Editing a nanobody against a DUF6398 domain-containing protein

The target is a DUF6398 domain-containing protein from Pseudomonadota, possibly one domain of the full protein: MPQRIPKAMAEKFAAITTLTDAFCDEKLNDEYREMIHQVVGALARKRPSPLLRGTEKVWAAGAVHAVGRINFLDDPSHVNTD

The starting nanobody, numbered sequentially along its chain, is: QVQLQESGGGLVQAGGSLRLSCAVSGITFSKATMYWYRQAPGKQRELVAIIFRGGWTFYADSAKGRFTISRDNTKNTVYLQMDNLKPEDTAVYYCNARAGLDEYWGQGTQVTVSS

Backbone model:
Amino acid sequence: MPQRIPKAMAEKFAAITTLTDAFCDEKLNDEYREMIHQVVGALARKRPSPLLRGTEKVWAAGAVHAVGRINFLDDPSHVNTD
Amino acid sequence: QVQLQESGGGLVQAGGSLRLSCAVSGITFSKATMYWYRQAPGKQRELVAIIFRGGWTFYADSAKGRFTISRDNTKNTVYLQMDNLKPEDTAVYYCNARAGLDEYWGQGTQVTVSS
Repeated sequence: MPQRIPKAMAEKFAAITTLTDAFCDEKLNDEYREMIHQVVGALARKRPSPLLRGTEKVWAAGAVHAVGRINFLDDPSHVNTD
Repeated sequence: QVQLQESGGGLVQAGGSLRLSCAVSGITFSKATMYWYRQAPGKQRELVAIIFRGGWTFYADSAKGRFTISRDNTKNTVYLQMDNLKPEDTAVYYCNARAGLDEYWGQGTQVTVSS
């Protein structure tokens, strides 16, 4: 789990990570789930947080995509397609 | 069929305590994010607390230090322990579960705090 999430962002963080958790359960793994939590947590801590604009669905898709591209570039064979 | 059933509400004097429960069926509870909301008459519904599937918790300012959210994945149940209750805590309390794209609400349980 990421560092402290600002109180103003708790609902948005929960909404996004609930979606990405479900995606990781189906298509990825717990390692990706934790990395996505760190990315979304970092965005939540920005002042102002960009998470306040846009939907949790769009942010969830973007977060999954971003983490997937980073890991693909570092280790293309790492992707778990289970 | 998904069901969220709240219980534990009632009438209590200021300074007292109540423990709300929400029993969940029809989903994989251990993967759900659980929420408590409340709505007082004439007011908008407000978040009280969140417990993530990993056990992390968040509290609204109105609940900090007085309320404790917890979950028991073996009983598929989320709890809200409410201590040092105040008349302004009077509301219908709702359990809410989110799992992926799905969102489910309980029927609500009335909490009334008399002075």

All complexes here are computer models, so the structures and binding outcomes are predictions rather than measurements.

The first design puts aspartate in place of Trp56 in the binder's CDR2, and computed binding goes up relative to the starting nanobody. Tryptophan only grazes Met1 and Pro2 at the target's N-terminus, whereas aspartate rests against Met1. A large ring with so little to hold may be of little use here. This design becomes the reference, the best so far, on which further edits are made and judged.

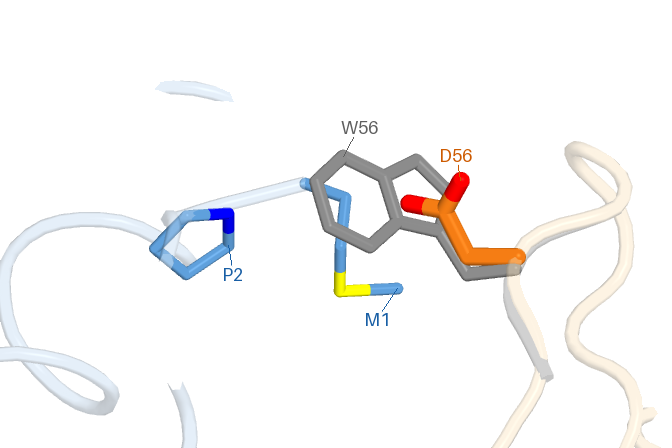
Aspartate in place of Trp56 near target Met1 and Pro2, with the old side chain gray, the new one orange and target residues blue. In every panel, a dashed line is a polar contact in that particular model; the discussion ignores those that don't recur across predictions.

With tyrosine in place of Arg53 in CDR2, the design is expected to be a much weaker binder. Arginine forms salt bridges with the target's Asp21 and Asp25, despite the like charge of target Arg33 nearby. The tyrosine variant has no reliable modelled pose, plausibly because a neutral ring cannot pair with those acids as arginine does. Arg53 stays.

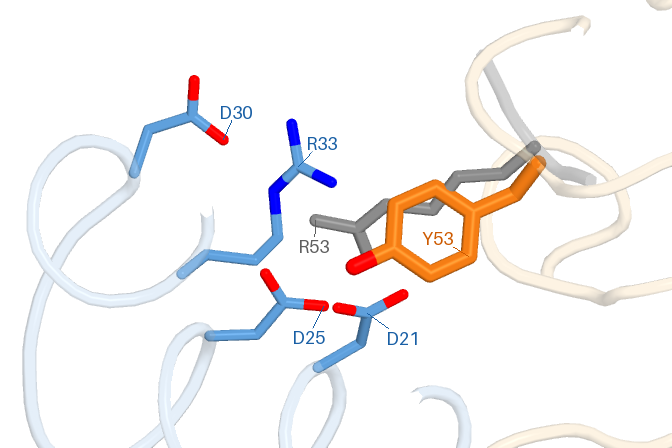
Tyrosine in place of Arg53, overlaid on the reference pose, with target Asp21, Asp25, Asp30 and Arg33.

Next come glutamine in place of Gly54 and tyrosine in place of Phe58, both in CDR2. The modelled interface improves. Glycine has no steady contact, while glutamine brushes the target's Arg33 and His37. The ring at 58 keeps target Ala10 and trades Ile5 for Lys7, and binder Lys64 no longer sits near that like-charged lysine. Neither edit can be credited alone, and both enter the reference.

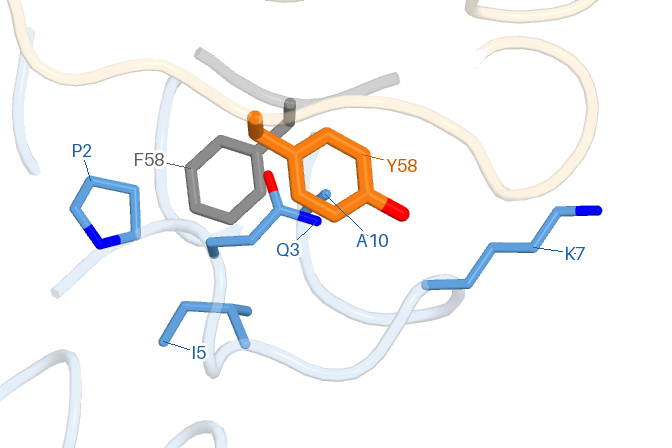
Tyrosine in place of Phe58, with target Pro2, Gln3, Ile5, Lys7 and Ala10.

Serine in place of Asp56 and phenylalanine in place of Tyr58 are combined with arginine in place of Ala99 in CDR3. Together they are expected to hurt. Serine touches target Met1, where aspartate by now has no steady contact, and phenylalanine keeps tyrosine's partners. Alanine only skims target Thr18, but arginine lies against Ala22 and pairs with Asp25, while binder Lys31 loses its own bridge to that acid. The new bridge may merely replace an old one, and binder Lys64 is again near target Lys7. All three edits are dropped.

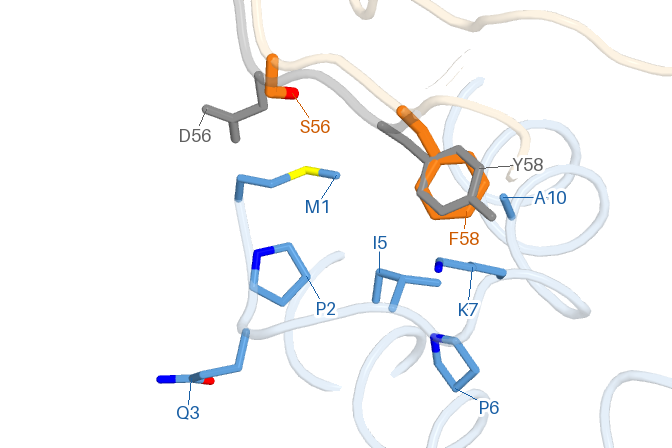
Phenylalanine in place of Tyr58 and serine in place of Asp56, with target Met1, Pro2, Gln3, Ile5, Pro6, Lys7 and Ala10.

Tryptophan in place of Tyr35 in CDR1 makes computed binding go down. Either ring lies against the target's Ala14. Binder Tyr58 gains contact with target Ile5, but framework Leu47 loses target Glu11, so the larger ring may unsettle its neighbors without finding a new partner. The reference is unchanged.

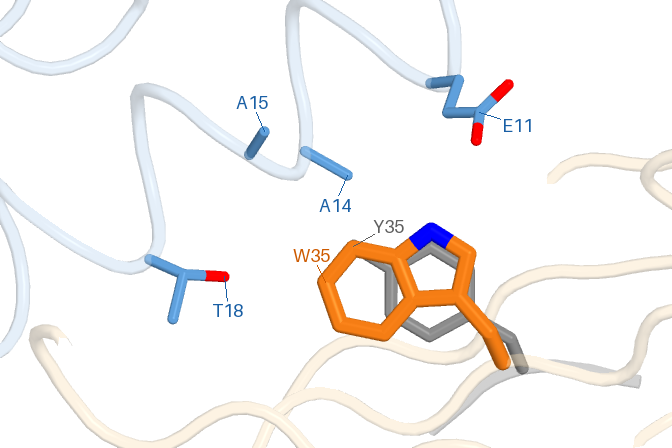
Tryptophan in place of Tyr35, with target Glu11, Ala14, Ala15 and Thr18.

When leucine goes in place of Phe52 in CDR2, the modelled interface improves greatly. Phenylalanine touches the target's Phe13 and Ala14, and leucine only Ala14. The gains appear elsewhere: binder Ile50 reaches target Glu11, and binder Tyr58 meets Ile5 and hydrogen-bonds to the backbone of Gln3. A more compact hydrophobic side chain seems to let the loop settle better against the helix. Leu52 is carried forward.

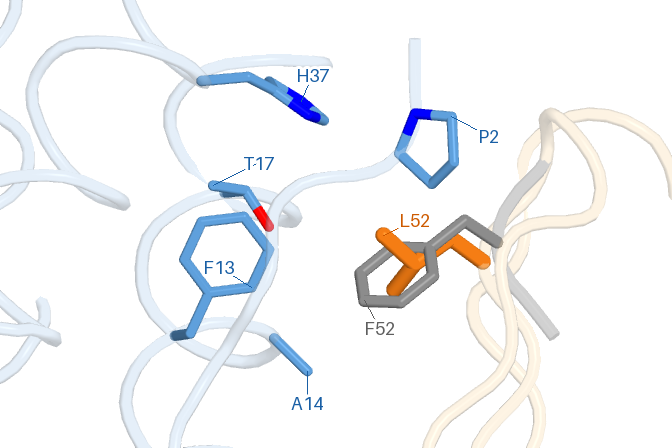
Leucine in place of Phe52, with target Pro2, Phe13, Ala14, Thr17 and His37.

Histidine in place of Tyr35 comes with two CDR2 edits, isoleucine in place of Thr57 and aspartate in place of Tyr59. The result is expected to be a stronger binder. Histidine gives up the contact with target Ala14, and neither residue at 57 steadily touches the target. Aspartate at 59 just reaches target Lys7, where tyrosine had no steady contact, but framework Asp61 loses its salt bridge to that lysine. These contacts do not explain the gain. The three edits join the reference together.

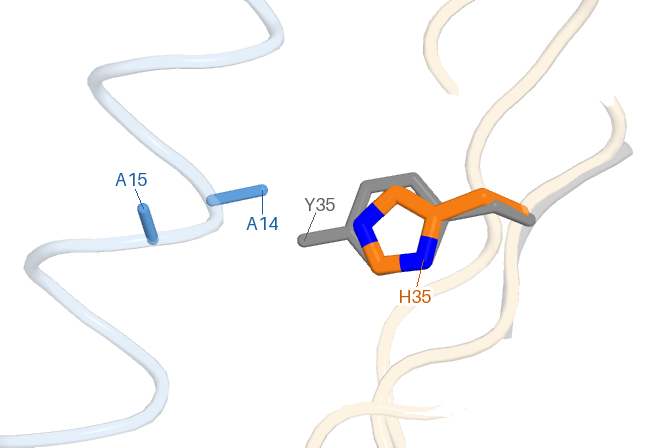
Histidine in place of Tyr35, with target Ala14 and Ala15.

Putting tyrosine in place of Ile50 in CDR2 sends computed binding sharply down. Like isoleucine, tyrosine covers the target's Ala10 and Ala14, and it adds a hydrogen bond to the Ala10 backbone. However, binder Tyr58 loses its hold on Gln3 and Ile5, and framework Tyr37 no longer nestles against target Glu11. The ring is probably too bulky for this close approach to the helix, so Ile50 remains.

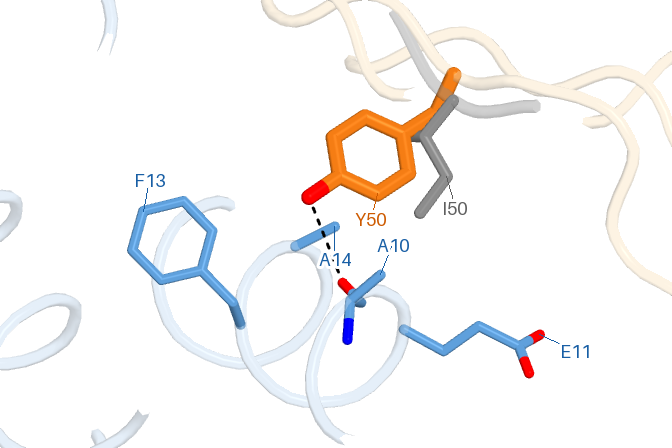
Tyrosine in place of Ile50, with target Ala10, Glu11, Phe13 and Ala14.

Isoleucine in place of Thr33 in CDR1 is expected to hurt badly. Threonine both sits against and hydrogen-bonds to the target's Thr18, whereas the variant cannot be placed with confidence. Isoleucine has similar branching but is larger and has no hydroxyl, which suggests that this site needs a small polar partner. The edit is discarded.

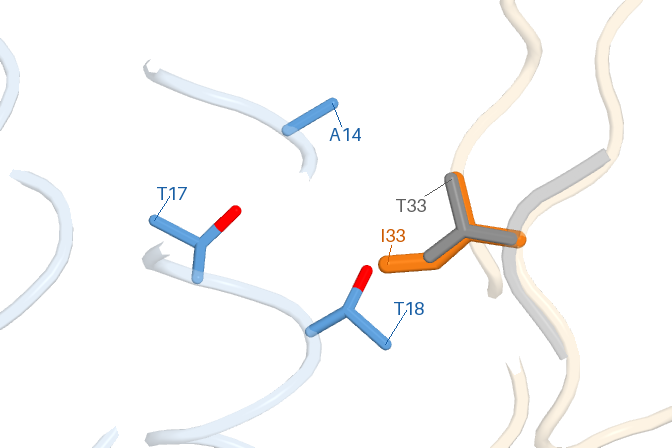
Isoleucine in place of Thr33, overlaid on the reference pose, with target Ala14, Thr17 and Thr18.

The next design has leucine in place of both Ile50 and Arg53. Computed binding falls steeply, and no dependable pose emerges. Leucine changes the shape presented to target Ala10 and Ala14 and removes the charge facing Asp21 and Asp25. The lost charge could be enough, so this says little about leucine at 50 alone. Neither edit is kept.

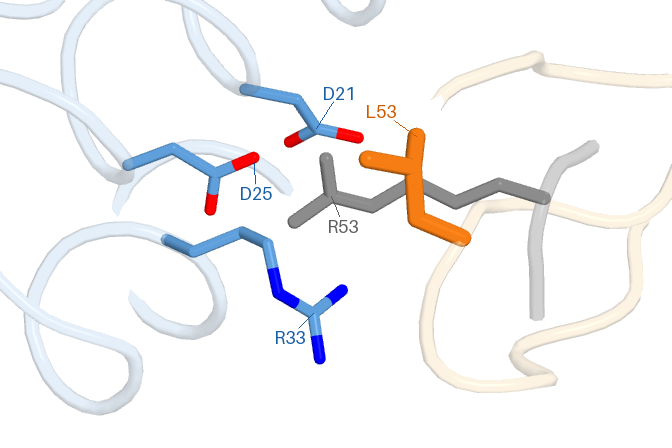
Leucine in place of Arg53, with target Asp21, Asp25 and Arg33.

With lysine in place of Ile50, asparagine in place of Arg53 and tyrosine in place of Arg98 in CDR3, the modelled interface deteriorates severely. The pose is again uncertain. The edits bring a charge to the target's nonpolar alanines and remove the arginines that pair with Asp21 and Asp25 and, at 98, with Glu56. Any of these could contribute, and the reference stands.

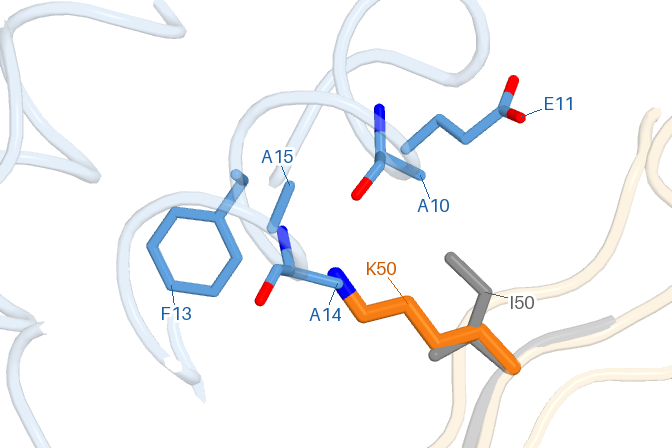
Lysine in place of Ile50, overlaid on the reference pose, with target Ala10, Glu11, Phe13, Ala14 and Ala15.

Asparagine in place of Asp59 leaves computed binding about level. Aspartate's faint contact with target Lys7 gives way to a backbone hydrogen bond, and binder Gln54 gains a hydrogen bond to target Arg33. A negative charge at 59 therefore seems dispensable, and extra hydrogen bonds need not bring a gain. The reference keeps Asp59.

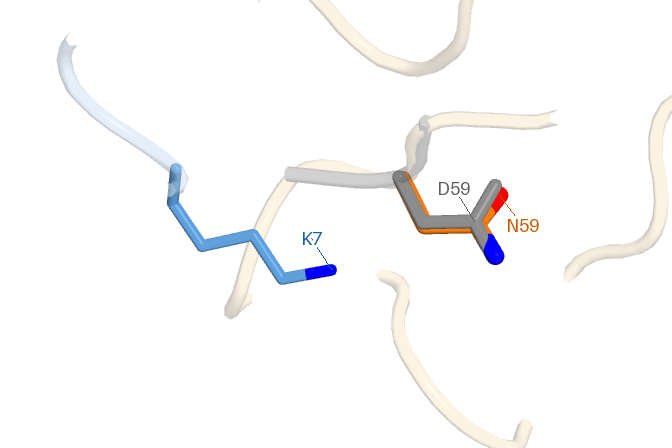
Asparagine in place of Asp59, with target Lys7.

Phenylalanine in place of Tyr58, this time alone, is expected to give a weaker binder. The ring still contacts the target's Ile5, Ala10 and Phe13, but the hydrogen bond to the Gln3 backbone disappears, and the return of binder Asp61's bridge to target Lys7 does not compensate. Since the side chains differ only by a hydroxyl, that group appears to matter. Tyr58 is retained.

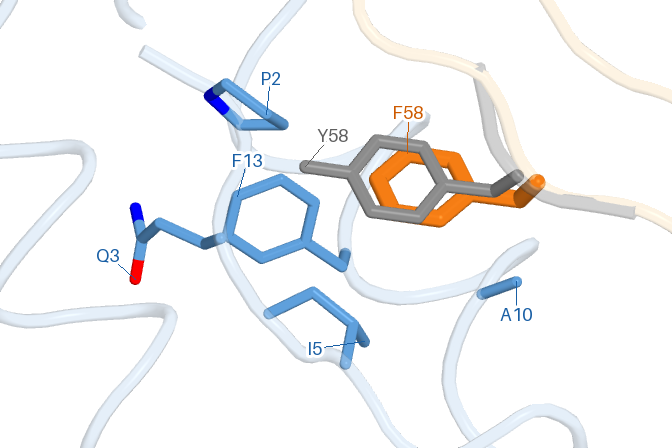
Phenylalanine in place of Tyr58, with target Pro2, Gln3, Ile5, Ala10 and Phe13.

Another design combines tyrosine in place of Lys31 in CDR1, serine in place of Arg53 and isoleucine in place of Asp59. Computed binding drops a long way, and the nanobody adopts a different pose. On the target, Tyr31 now meets Arg33, Glu34, His37 and the backbone of Asp30, Ser53 hydrogen-bonds to His37, and Ile59 touches Arg4 instead of Lys7. The salt bridges from Lys31 and Arg53 to the acidic patch are gone, and they may have helped fix the orientation. These edits are set aside.

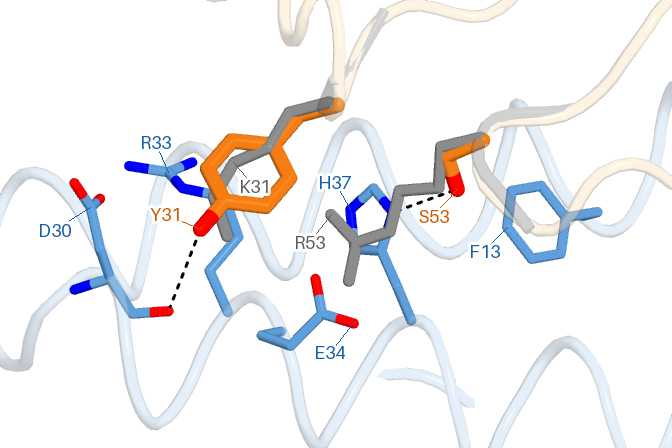
Tyrosine in place of Lys31 and serine in place of Arg53, with the old binder overlaid on the new pose and target Phe13, Asp30, Arg33, Glu34 and His37.

Phenylalanine in place of Thr33, together with glycine in place of Asp56, is expected to make a far weaker binder. There is no trustworthy pose to inspect. The edits remove the hydroxyl that bonds to target Thr18 and the side chain that now rests on target Pro2. The earlier isoleucine result makes position 33 the likelier cause, though glycine's share is unknown. Both are left out.

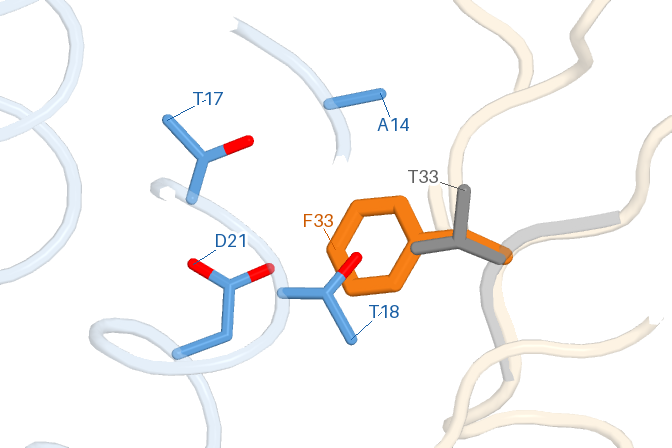
Phenylalanine in place of Thr33, overlaid on the reference pose, with target Ala14, Thr17, Thr18 and Asp21.

With asparagine in place of Tyr58, the modelled interface deteriorates markedly. Asparagine keeps only target Ala10, losing Ile5, Phe13 and the bond to Gln3, and binder Tyr37 loses its packing with target Glu11. Binder Leu52 picks up Phe13 and Asp61 regains Lys7, without making up the loss. The larger fall than with phenylalanine suggests that the ring counts as well as the hydroxyl. Tyr58 stays.

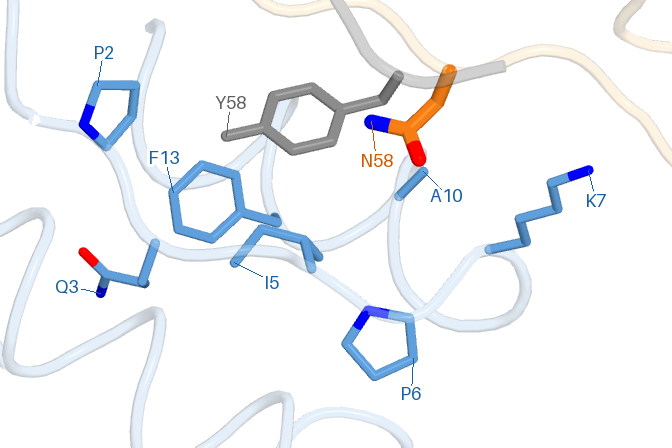
Asparagine in place of Tyr58, with target Pro2, Gln3, Ile5, Pro6, Lys7, Ala10 and Phe13.

Tyrosine in place of Arg53, tried now on the current reference, sends computed binding far down. This time there is a pose, in which tyrosine lies against target Asp21 and hydrogen-bonds to its backbone and to Asp25. Binder Gln54 gains contact with target Arg33, while Tyr58 loses its bond to Gln3. Neutral hydrogen bonds appear to be a poor substitute for the salt bridges, and arginine is kept.

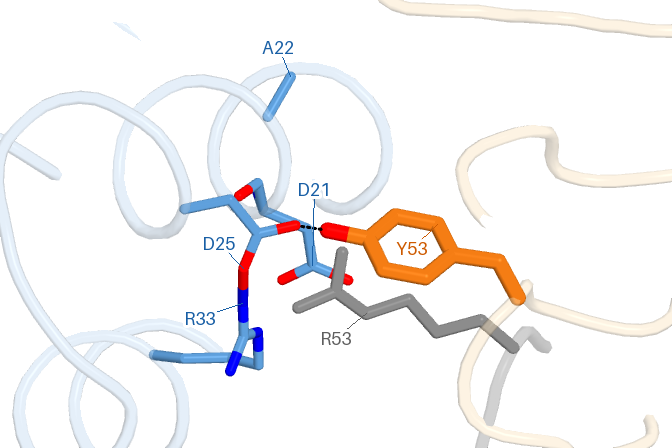
Tyrosine in place of Arg53, with target Asp21, Ala22, Asp25 and Arg33.

Alanine in place of Leu52 is expected to hurt. Alanine falls short of target Ala14, and binder Tyr58 again loses its bond to the Gln3 backbone. With phenylalanine also behind leucine, the position seems to suit an intermediate size. Leu52 remains.

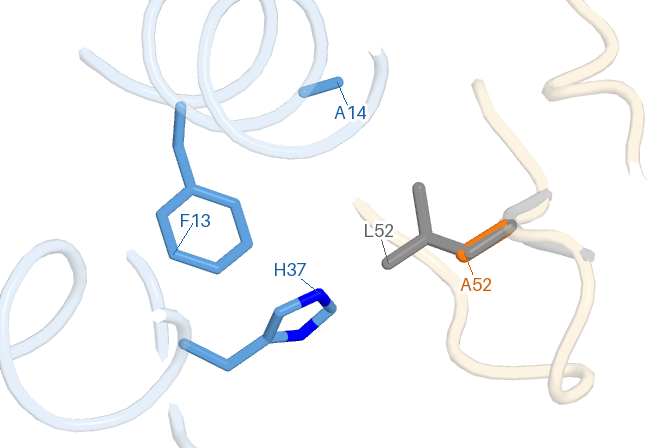
Alanine in place of Leu52, with target Phe13, Ala14 and His37.

The best design overall is thus the reference carrying His35, Leu52, Gln54, Asp56, Ile57, Tyr58 and Asp59. It has a confidently modelled interface and is expected to be a much stronger binder than the starting nanobody.

Its sequence is: QVQLQESGGGLVQAGGSLRLSCAVSGITFSKATMHWYRQAPGKQRELVAIILRQGDIYDADSAKGRFTISRDNTKNTVYLQMDNLKPEDTAVYYCNARAGLDEYWGQGTQVTVSS

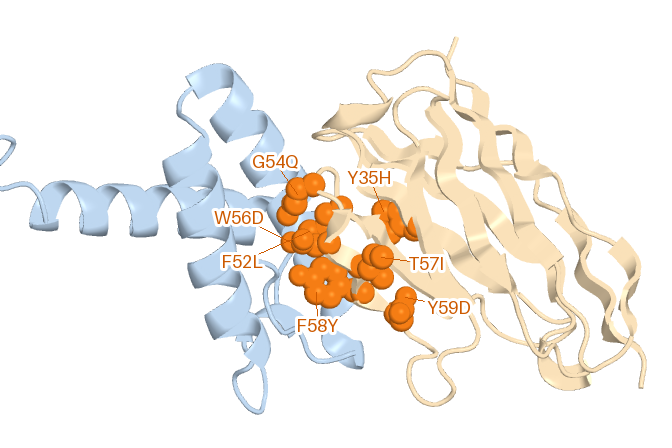
The final complex, with the target pale blue, the binder pale orange and side chains that differ from the start as orange spheres.

For this target, the predictions favor a binder that matches the changing chemistry along one helix. Over the target's Ala10 and Ala14 they favor medium aliphatic side chains, Ile50 and Leu52. Beside these, Tyr58 offers a ring to target Ile5, Ala10 and Phe13 and a hydroxyl to the Gln3 backbone. Small, polar Thr33 suits target Thr18, and positively charged Arg53 suits Asp21 and Asp25. The binder's Lys31 with target Asp25, Tyr37 with Glu11, Asp56 with Pro2, Arg98 with Glu56, and Leu101 with Leu19 and Lys57 complete the interface, though their individual worth is less well tested.

The predictions weigh against aromatic rings at binder positions 50 and 52, alanine at 52, tryptophan at 35, larger nonpolar residues at 33, a neutral residue at 53, and loss of either the ring or the hydroxyl at 58. They also discourage adding a contact where it costs the neighboring residues theirs.